# Binding the strands and helices of a sugar phosphate isomerase/epimerase family protein

A phenylalanine juts from a helix of the target, a sugar phosphate isomerase/epimerase family protein from Lachnospiraceae. Beside it run strands whose backbones pair with the first and third strands of a 69-residue minibinder. All structures and outcomes here are model predictions, and none comes from an experiment.

Target sequence: MAQKLNTAGKILKEGGISLLYHNHNCEFRKVGAGKCAYDVLIEKTNPEYVNFEFDSCWATEVGVDTIALMERLGERMKLYHINDRGTRMSGPGGQILKSDSMELGYGNMNLTKMVDIAQKNGVDAVILESHKNWVDKSTVKSFQLNAKFMNEYVV

Starting binder: MRFAKIDSRGRIYFLDLDGRGLTISISRDSVHLIVDKNGNPHLILVLNGKIYYARDIDELRELIRRARQ

Modelled complex:
Amino acid sequence: MAQKLNTAGKILKEGGISLLYHNHNCEFRKVGAGKCAYDVLIEKTNPEYVNFEFDSCWATEVGVDTIALMERLGERMKLYHINDRGTRMSGPGGQILKSDSMELGYGNMNLTKMVDIAQKNGVDAVILESHKNWVDKSTVKSFQLNAKFMNEYVV
Amino acid sequence: MRFAKIDSRGRIYFLDLDGRGLTISISRDSVHLIVDKNGNPHLILVLNGKIYYARDIDELRELIRRARQ
């Protein structure tokens, strides 16, 4: 994979386009020697041709120390894909709950610190993406809460 | 600034921060809120395979309303 990414990144750079790898959770799967696949991507890709859009919410889901990883990425982190993560009550109280994506500021991630690191790393943008049906009032309210966070802490 | 983004599934899509945003390989309806390094917000609506640019939430609401007619 890394060699194909380096080749594609070189071709794209010749066209004025920067190639970024966007992670989900699968890249944090252990692949031997104490490393995850994301470690191999960092080590085997050429920063001249391949850099990263880091999604801290997916890394958090699987127990990654996201602040340490963002500091490690440094200037190779060109975009920050922001979300929050926590739990929502479902059924009677006291149950073991699955983690869920949350509106920015309403989960458990240290987002203000992560935004500070992303900005110090020189990211070209902070990006929030929502896939929900927008005819629903709760979806519009969710988007408004996220926009408020972005305006207060990112702008 | 023009980027190509790729994930573990090999999907590629493009982002141009200089004024247009996402242009390729986006088929799922979505809203993107992007704040660039200069602090400028960009709102991008992907709806029925089409991409719309909004400068604020009021413009986004209007675009959604018109597209649902």

Each variant is compared with the reference, the best design up to that point. Mutations are always in the binder, and the residues they touch are always the target's.

## The paired strands

Q: What does His32Lys + Leu33Phe do in the third strand?

A: Binder His32 rests against target Glu129, while Leu33 pairs with the Leu128 backbone and touches Phe143, Ala147 and Met150. The variant ranks higher and becomes the reference. Lys32 forms a salt bridge with Glu129, and Phe33 keeps the leucine's contacts while also packing against Leu128. Charge pairing and fuller hydrophobic packing are both plausible contributors.

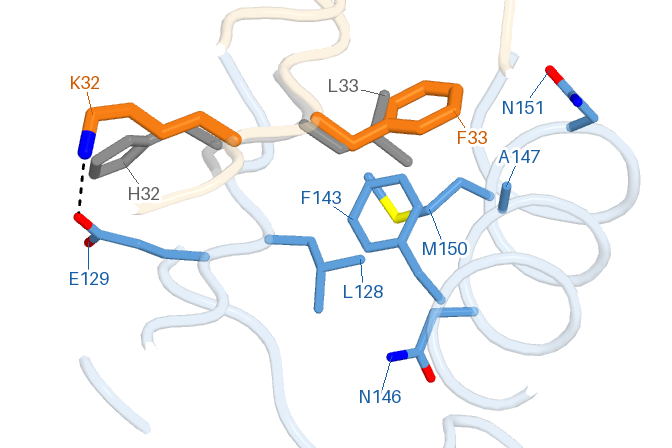
His32Lys + Leu33Phe near target Leu128, Glu129 and Phe143, with old side chains gray, new ones orange and target residues blue. Here and below, any dashes link polar atoms that lie close in one sampled model; only those that persist from model to model count as bonds in the text.

Q: How does Ala4Leu + Val35Ile compare?

A: Binder Ala4 makes backbone hydrogen bonds with Ser18 and Leu20; Val35 pairs with Val126 and touches Val154 and Val155. Predicted binding is essentially unchanged, so the reference stays. Leu4 reaches Leu12 and Ile35 reaches Met150, but binder Ile6 loses Leu19. The extra bulk seems tolerated without a net benefit.

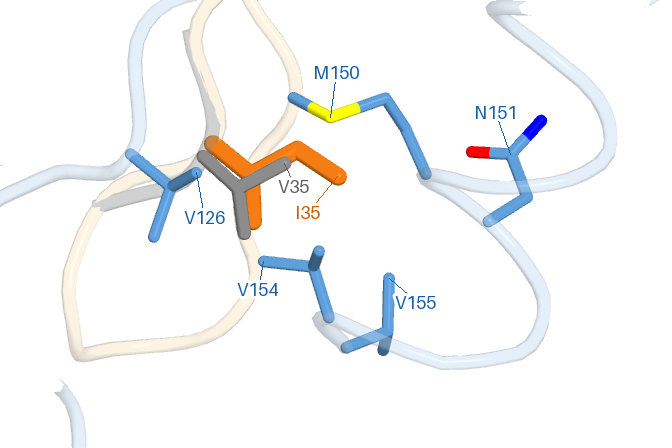
Val35Ile beside target Val126, Met150, Val154 and Val155.

Q: What follows from Asp7Leu + Ile34Leu + Pro41Phe?

A: Binder Asp7 lies against His24, Ile34 against Ile127, and Pro41 only grazes Val155. By the model, this variant is far less likely to bind. It has no reliable placement on the target, so contacts cannot identify the cause. Losing the strand-favoring, beta-branched Ile34 is one possibility.

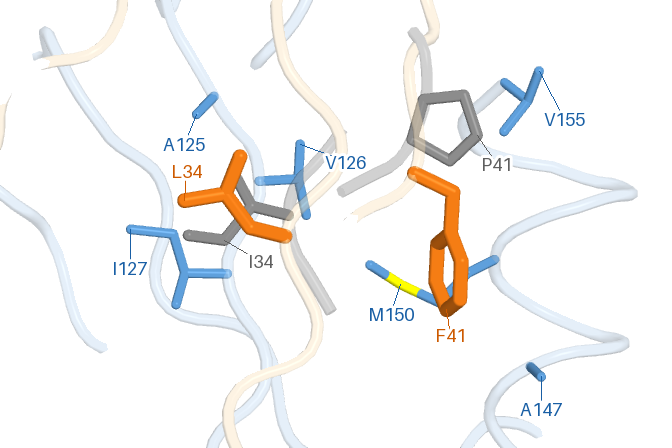
Ile34Leu + Pro41Phe with target Val126, Ile127 and Val155.

## The first strand and the loops

Q: What happens with Ala4Val + Lys5Val?

A: Binder Ala4 pairs with Ser18 and Leu20, and Lys5 forms a salt bridge with Glu53. The variant ranks far lower. Val4 loses the Ser18 pairing and packs against Leu20 and Leu79, while Val5 turns to Ile17 and Leu19. This exchange of partners suggests that the strand has slipped, giving up the salt bridge as well.

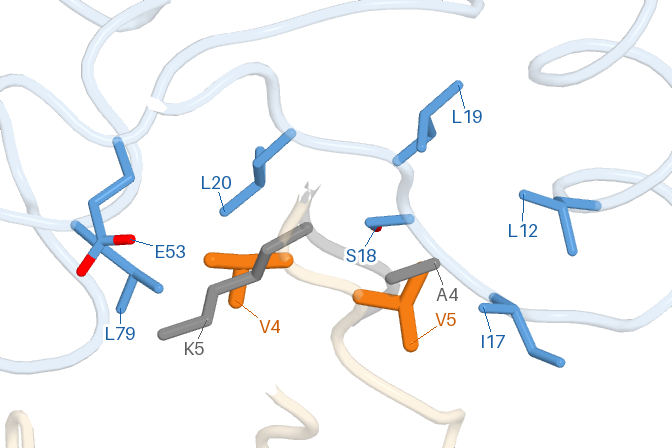
Ala4Val + Lys5Val among target Ile17, Ser18, Leu19, Leu20 and Glu53.

Q: How does Arg28Glu + Asp36Glu fare?

A: Binder Arg28 hydrogen-bonds to His131 and packs against it; Asp36 just brushes Asp124 and Ala125. The pair is predicted to diminish binding. Glu36 remains peripheral, but Glu28 leaves His131 and only skims Trp134 and Thr139. Binder Asp29 also loses its bond to His131, so the loop probably rearranges unfavorably.

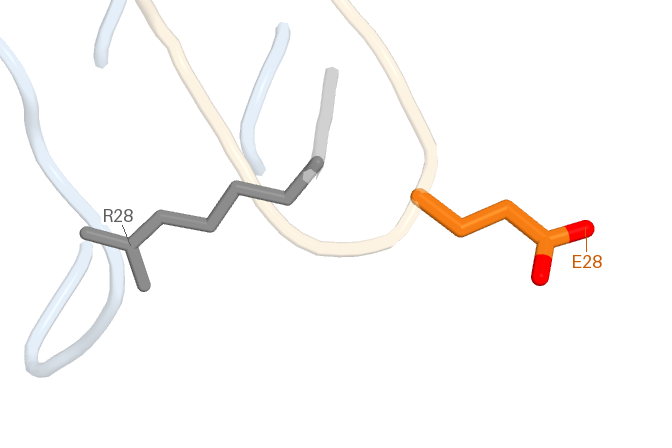
Arg28Glu, with the old binder laid onto the new pose and no target residue close enough to draw.

Q: What is the effect of Phe3Ile + Arg68Met?

A: Binder Phe3 spreads across Ser18, Leu20, Lys78, Leu79 and Asp124, and Arg68, on the binder's helix, touches Val135. The result is a much poorer predicted binder. Ile3 retains only Leu20 and Leu79, while Met68 moves to Val140. Isoleucine may cover too little of this broad patch, although the helix mutation could share the blame.

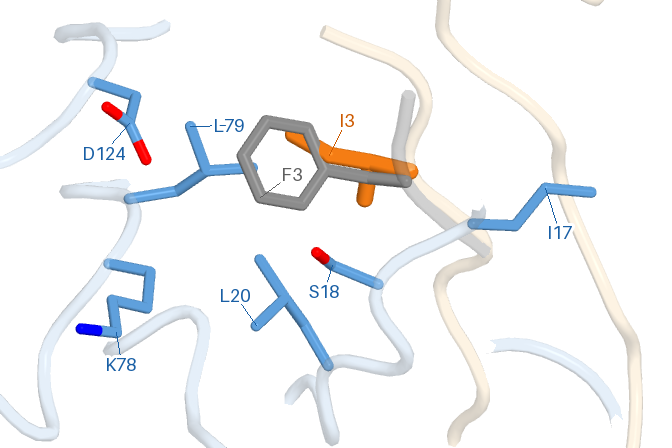
Phe3Ile with target Ser18, Leu20, Lys78, Leu79 and Asp124.

Q: And Phe3Ser + Gly39Asn?

A: Binder Phe3 covers that same patch, while Gly39 scarcely meets Val155. This variant also ranks far lower. Ser3 touches only Ser18 and Leu20, and Asn39 stays marginal. With both a hydrophobic and a polar replacement appearing in large losses, the ring itself seems to matter.

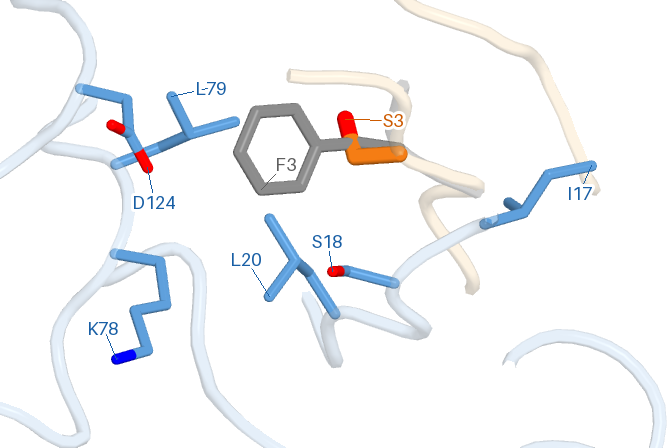
Phe3Ser beside target Ser18, Leu20 and Leu79.

Q: Where does Ala4Arg + Arg28Glu + Leu43Phe lead?

A: Binder Ala4 pairs with Ser18 and Leu20, Arg28 holds His131, and Leu43 touches Phe143. Binding is predicted to diminish sharply, and the model settles on no dependable pose. Glu28 has already appeared in a loss, and Arg4 may put a charge near hydrophobic Leu12, but the causes cannot be separated.

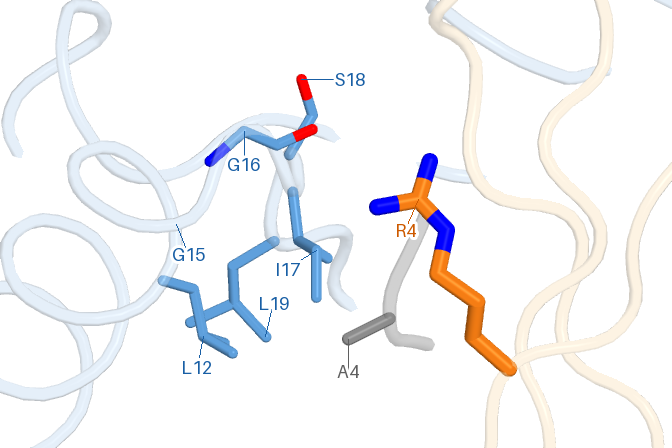
Ala4Arg, laid onto the earlier design's pose, near target Leu12, Ile17 and Leu19.

## The binder's helix and its partner strands

Q: What does Lys5Glu + Leu60Tyr change?

A: Binder Lys5 has its salt bridge with Glu53, and Leu60 packs against Phe143. The model finds the variant much less likely to bind. Glu5 sits close to Glu53, presumably turning attraction into repulsion. Tyr60 hydrogen-bonds to Thr139 and touches Val140, but gives up Phe143, which may add to the cost.

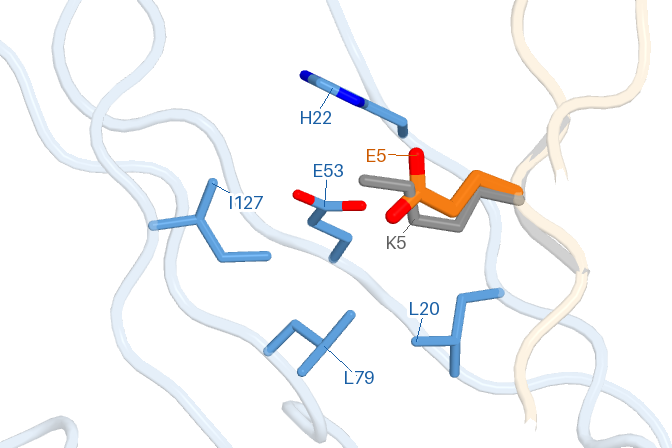
Lys5Glu near target Leu20, His22 and Glu53.

Q: How does Val31Ile + Ile57Phe perform?

A: Binder Val31 pairs with Ser130 and touches Trp134 and Phe143; Ile57 meets Gln144 and Ala147. The pair is predicted to boost binding and is carried into the new reference. Ile31 adds packing against Ser130, Thr139 and Ser142. Phe57 leaves Gln144 and lies along Ala147, Met150, Asn151 and Val155. Either or both may help by covering more of the target's helical face.

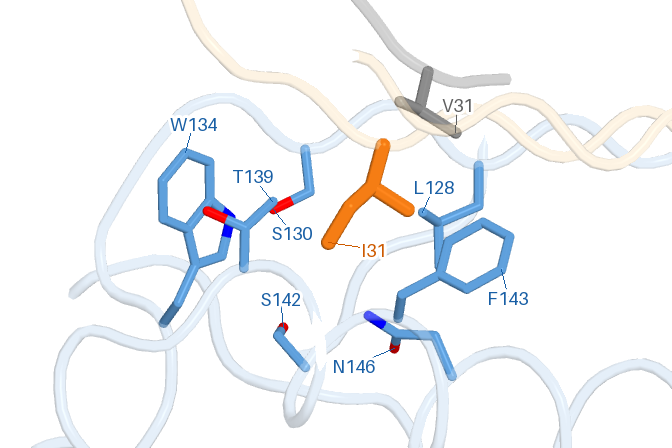
Val31Ile among target Ser130, Trp134, Thr139, Ser142 and Phe143.

## The amino terminus and its neighbors

Q: What comes of Met1His + Arg2Ser?

A: Binder Met1 touches Asp124, while Arg2 packs against Ile17 and pairs with Ser18. The variant ranks far lower. His1 adds a hydrogen bond to Asp124 and Ser2 keeps the arginine's partners, so the contacts do not explain the drop.

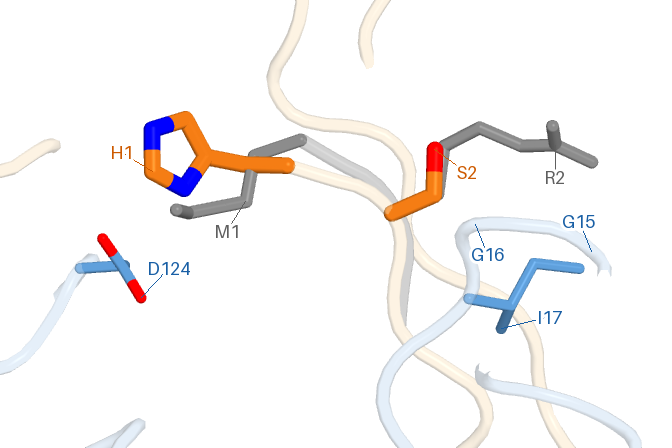
Met1His + Arg2Ser near target Gly15, Ile17 and Asp124.

Q: What about Phe3Thr + Ile6Tyr + Arg9Glu?

A: Binder Phe3 covers Ser18, Leu20, Leu79 and Asp124. Ile6 pairs with Leu20 and His22 and packs against Leu5, Leu19 and Tyr21, while Arg9 grazes His24. This is a far poorer predicted binder. Thr3 keeps only Leu20, Tyr6 loses Leu19, and Glu9 finds no lasting partner. Reduced packing is the likely cause, in line with the other Phe3 replacements.

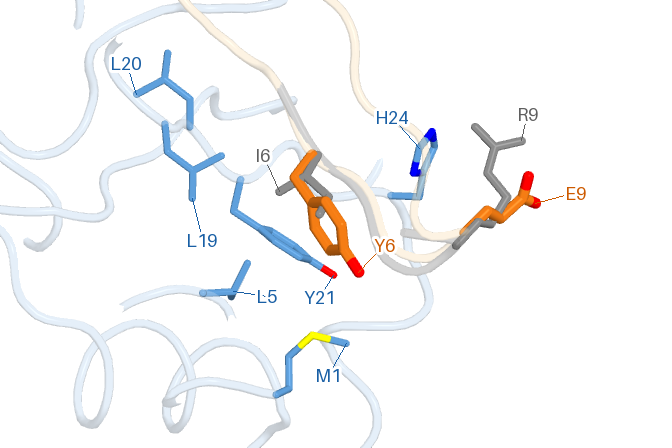
Ile6Tyr + Arg9Glu with target Leu5, Leu19, Tyr21 and His24.

Q: How does the model treat Arg2His + Ile34Gln?

A: Binder Arg2 touches Ile17 and pairs with Ser18, and Ile34 packs against Ile127. It rates the variant far less likely to bind and cannot place it with confidence. Polar glutamine should be a poor partner for Ile127, but both positions have featured in earlier losses, so either could be responsible.

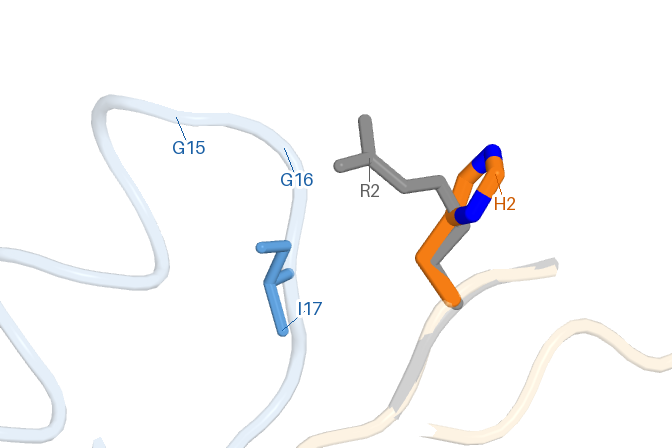
Arg2His beside target Gly15, Gly16 and Ile17.

Q: What does Met1His + Arg2Ser + Ser8Arg give?

A: Binder Met1 touches Asp124, Arg2 meets Ile17 and Ser18, and the Ser8 backbone hydrogen-bonds to Tyr21. The variant ranks lower than the reference, though less severely than Met1His + Arg2Ser alone. His1 and Ser2 behave as before, while Arg8 hydrogen-bonds to His24 and reaches Cys26. These contacts may account for the partial recovery.

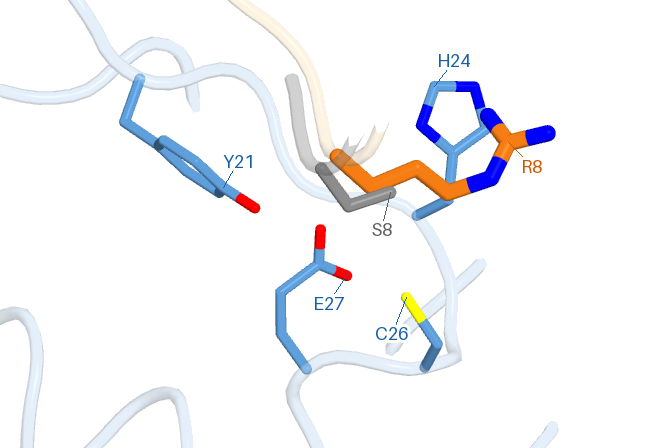
Ser8Arg near target Tyr21, His24 and Cys26.

## Around the third and fourth strands

Q: What is the outcome of Arg28Tyr + Val35Leu?

A: Binder Arg28 rests on His131, and Val35 pairs with Val126 while touching Met150, Val154 and Val155. Predicted binding diminishes greatly. Tyr28 keeps His131 and hydrogen-bonds to Glu129; Leu35 loses Val155. Since isoleucine was tolerated at position 35, beta branching may matter there, though losing Arg28 could matter too.

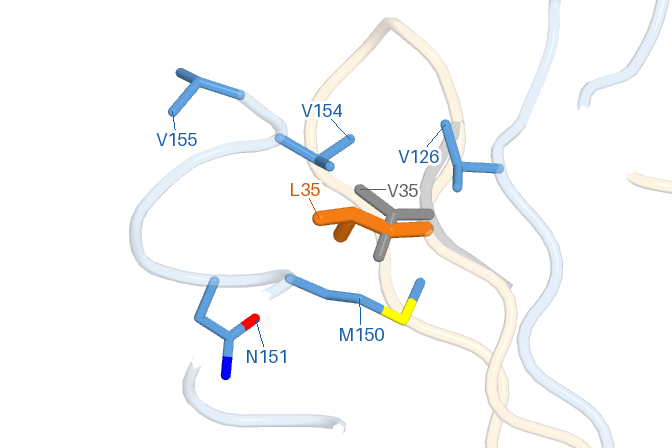
Val35Leu among target Val126, Met150, Val154 and Val155.

Q: How does Met1His + Ser30Leu + Leu60Val turn out?

A: Binder Met1 touches Asp124, Ser30 only skims Ser130, His131, Trp134 and Thr139, and Leu60 meets Phe143 and Ala147. The variant is a better predicted binder and takes over as the reference. Leu30 packs against Glu129 and His131, a plausible but unisolated source of the gain. His1 keeps Asp124, and Val60 keeps Phe143. The presence of His1 here shifts suspicion for the earlier losses toward Arg2Ser.

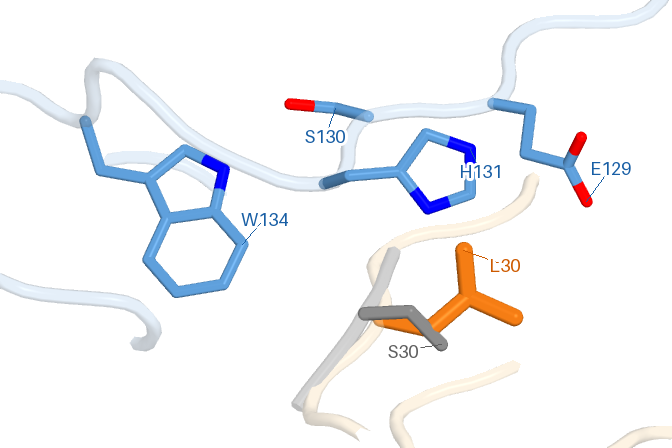
Ser30Leu beside target Glu129, Ser130, His131 and Trp134.

Q: What does Gly21Ile + Leu43Ala do?

A: Binder Gly21 has no persistent target contact, and Leu43 packs against Phe143. The variant ranks lower. Ile21 stays off the target and Ala43 still touches Phe143, but binder Leu47 loses Thr139 and Ile64 loses Val140. The smaller side chain may loosen this cluster, or isoleucine may strain a loop suited to glycine.

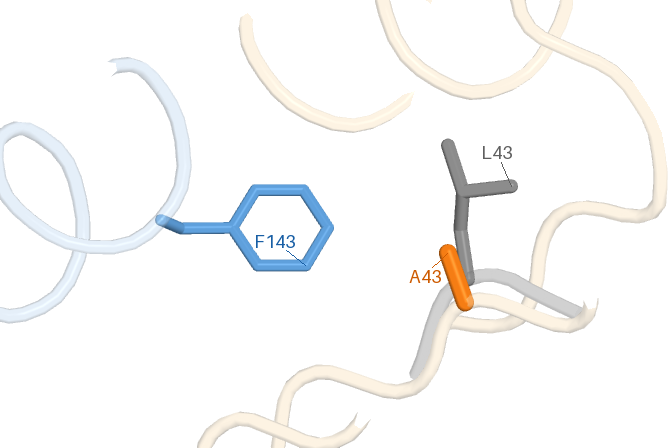
Leu43Ala next to target Phe143.

## What the target wants

The best design carries Met1His + Ser30Leu + Val31Ile + His32Lys + Leu33Phe + Ile57Phe + Leu60Val. It ranks far higher than the start, and its interface is predicted with confidence.

Final binder: HRFAKIDSRGRIYFLDLDGRGLTISISRDLIKFIVDKNGNPHLILVLNGKIYYARDFDEVRELIRRARQ

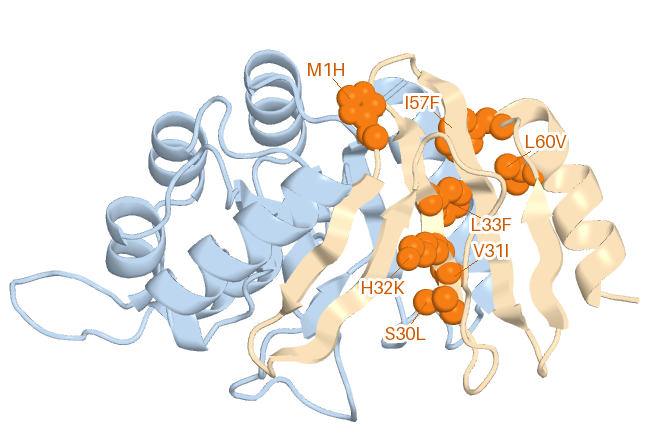
The final complex, with the target pale blue, the binder pale orange and side chains that differ from the start as orange spheres.

The predictions favor two paired binder strands, one along target Ser18 to His22 and the other along Asp124 to Ser130. On the first, they favor the broad ring of Phe3 over target Leu20 and Leu79, positive Lys5 facing Glu53, and hydrophobic Ile6 against Leu5, Leu19 and Tyr21. On the other, they favor Leu30 near His131, Lys32 opposite Glu129, and beta-branched hydrophobic residues at binder positions 31, 34 and 35.

Target Phe143 is the center of the hydrophobic packing, surrounded by binder Ile31, Phe33, Leu43, Val60 and their neighbors, with Phe57 extending the cover toward Met150 and Val155.

Because the mutations came in groups, individual preferences remain inferences. The predictions argue against replacing binder Phe3, Arg2 or Arg28, putting an acid opposite target Glu53, trimming binder Leu43, or making changes that disturb the strand pairing.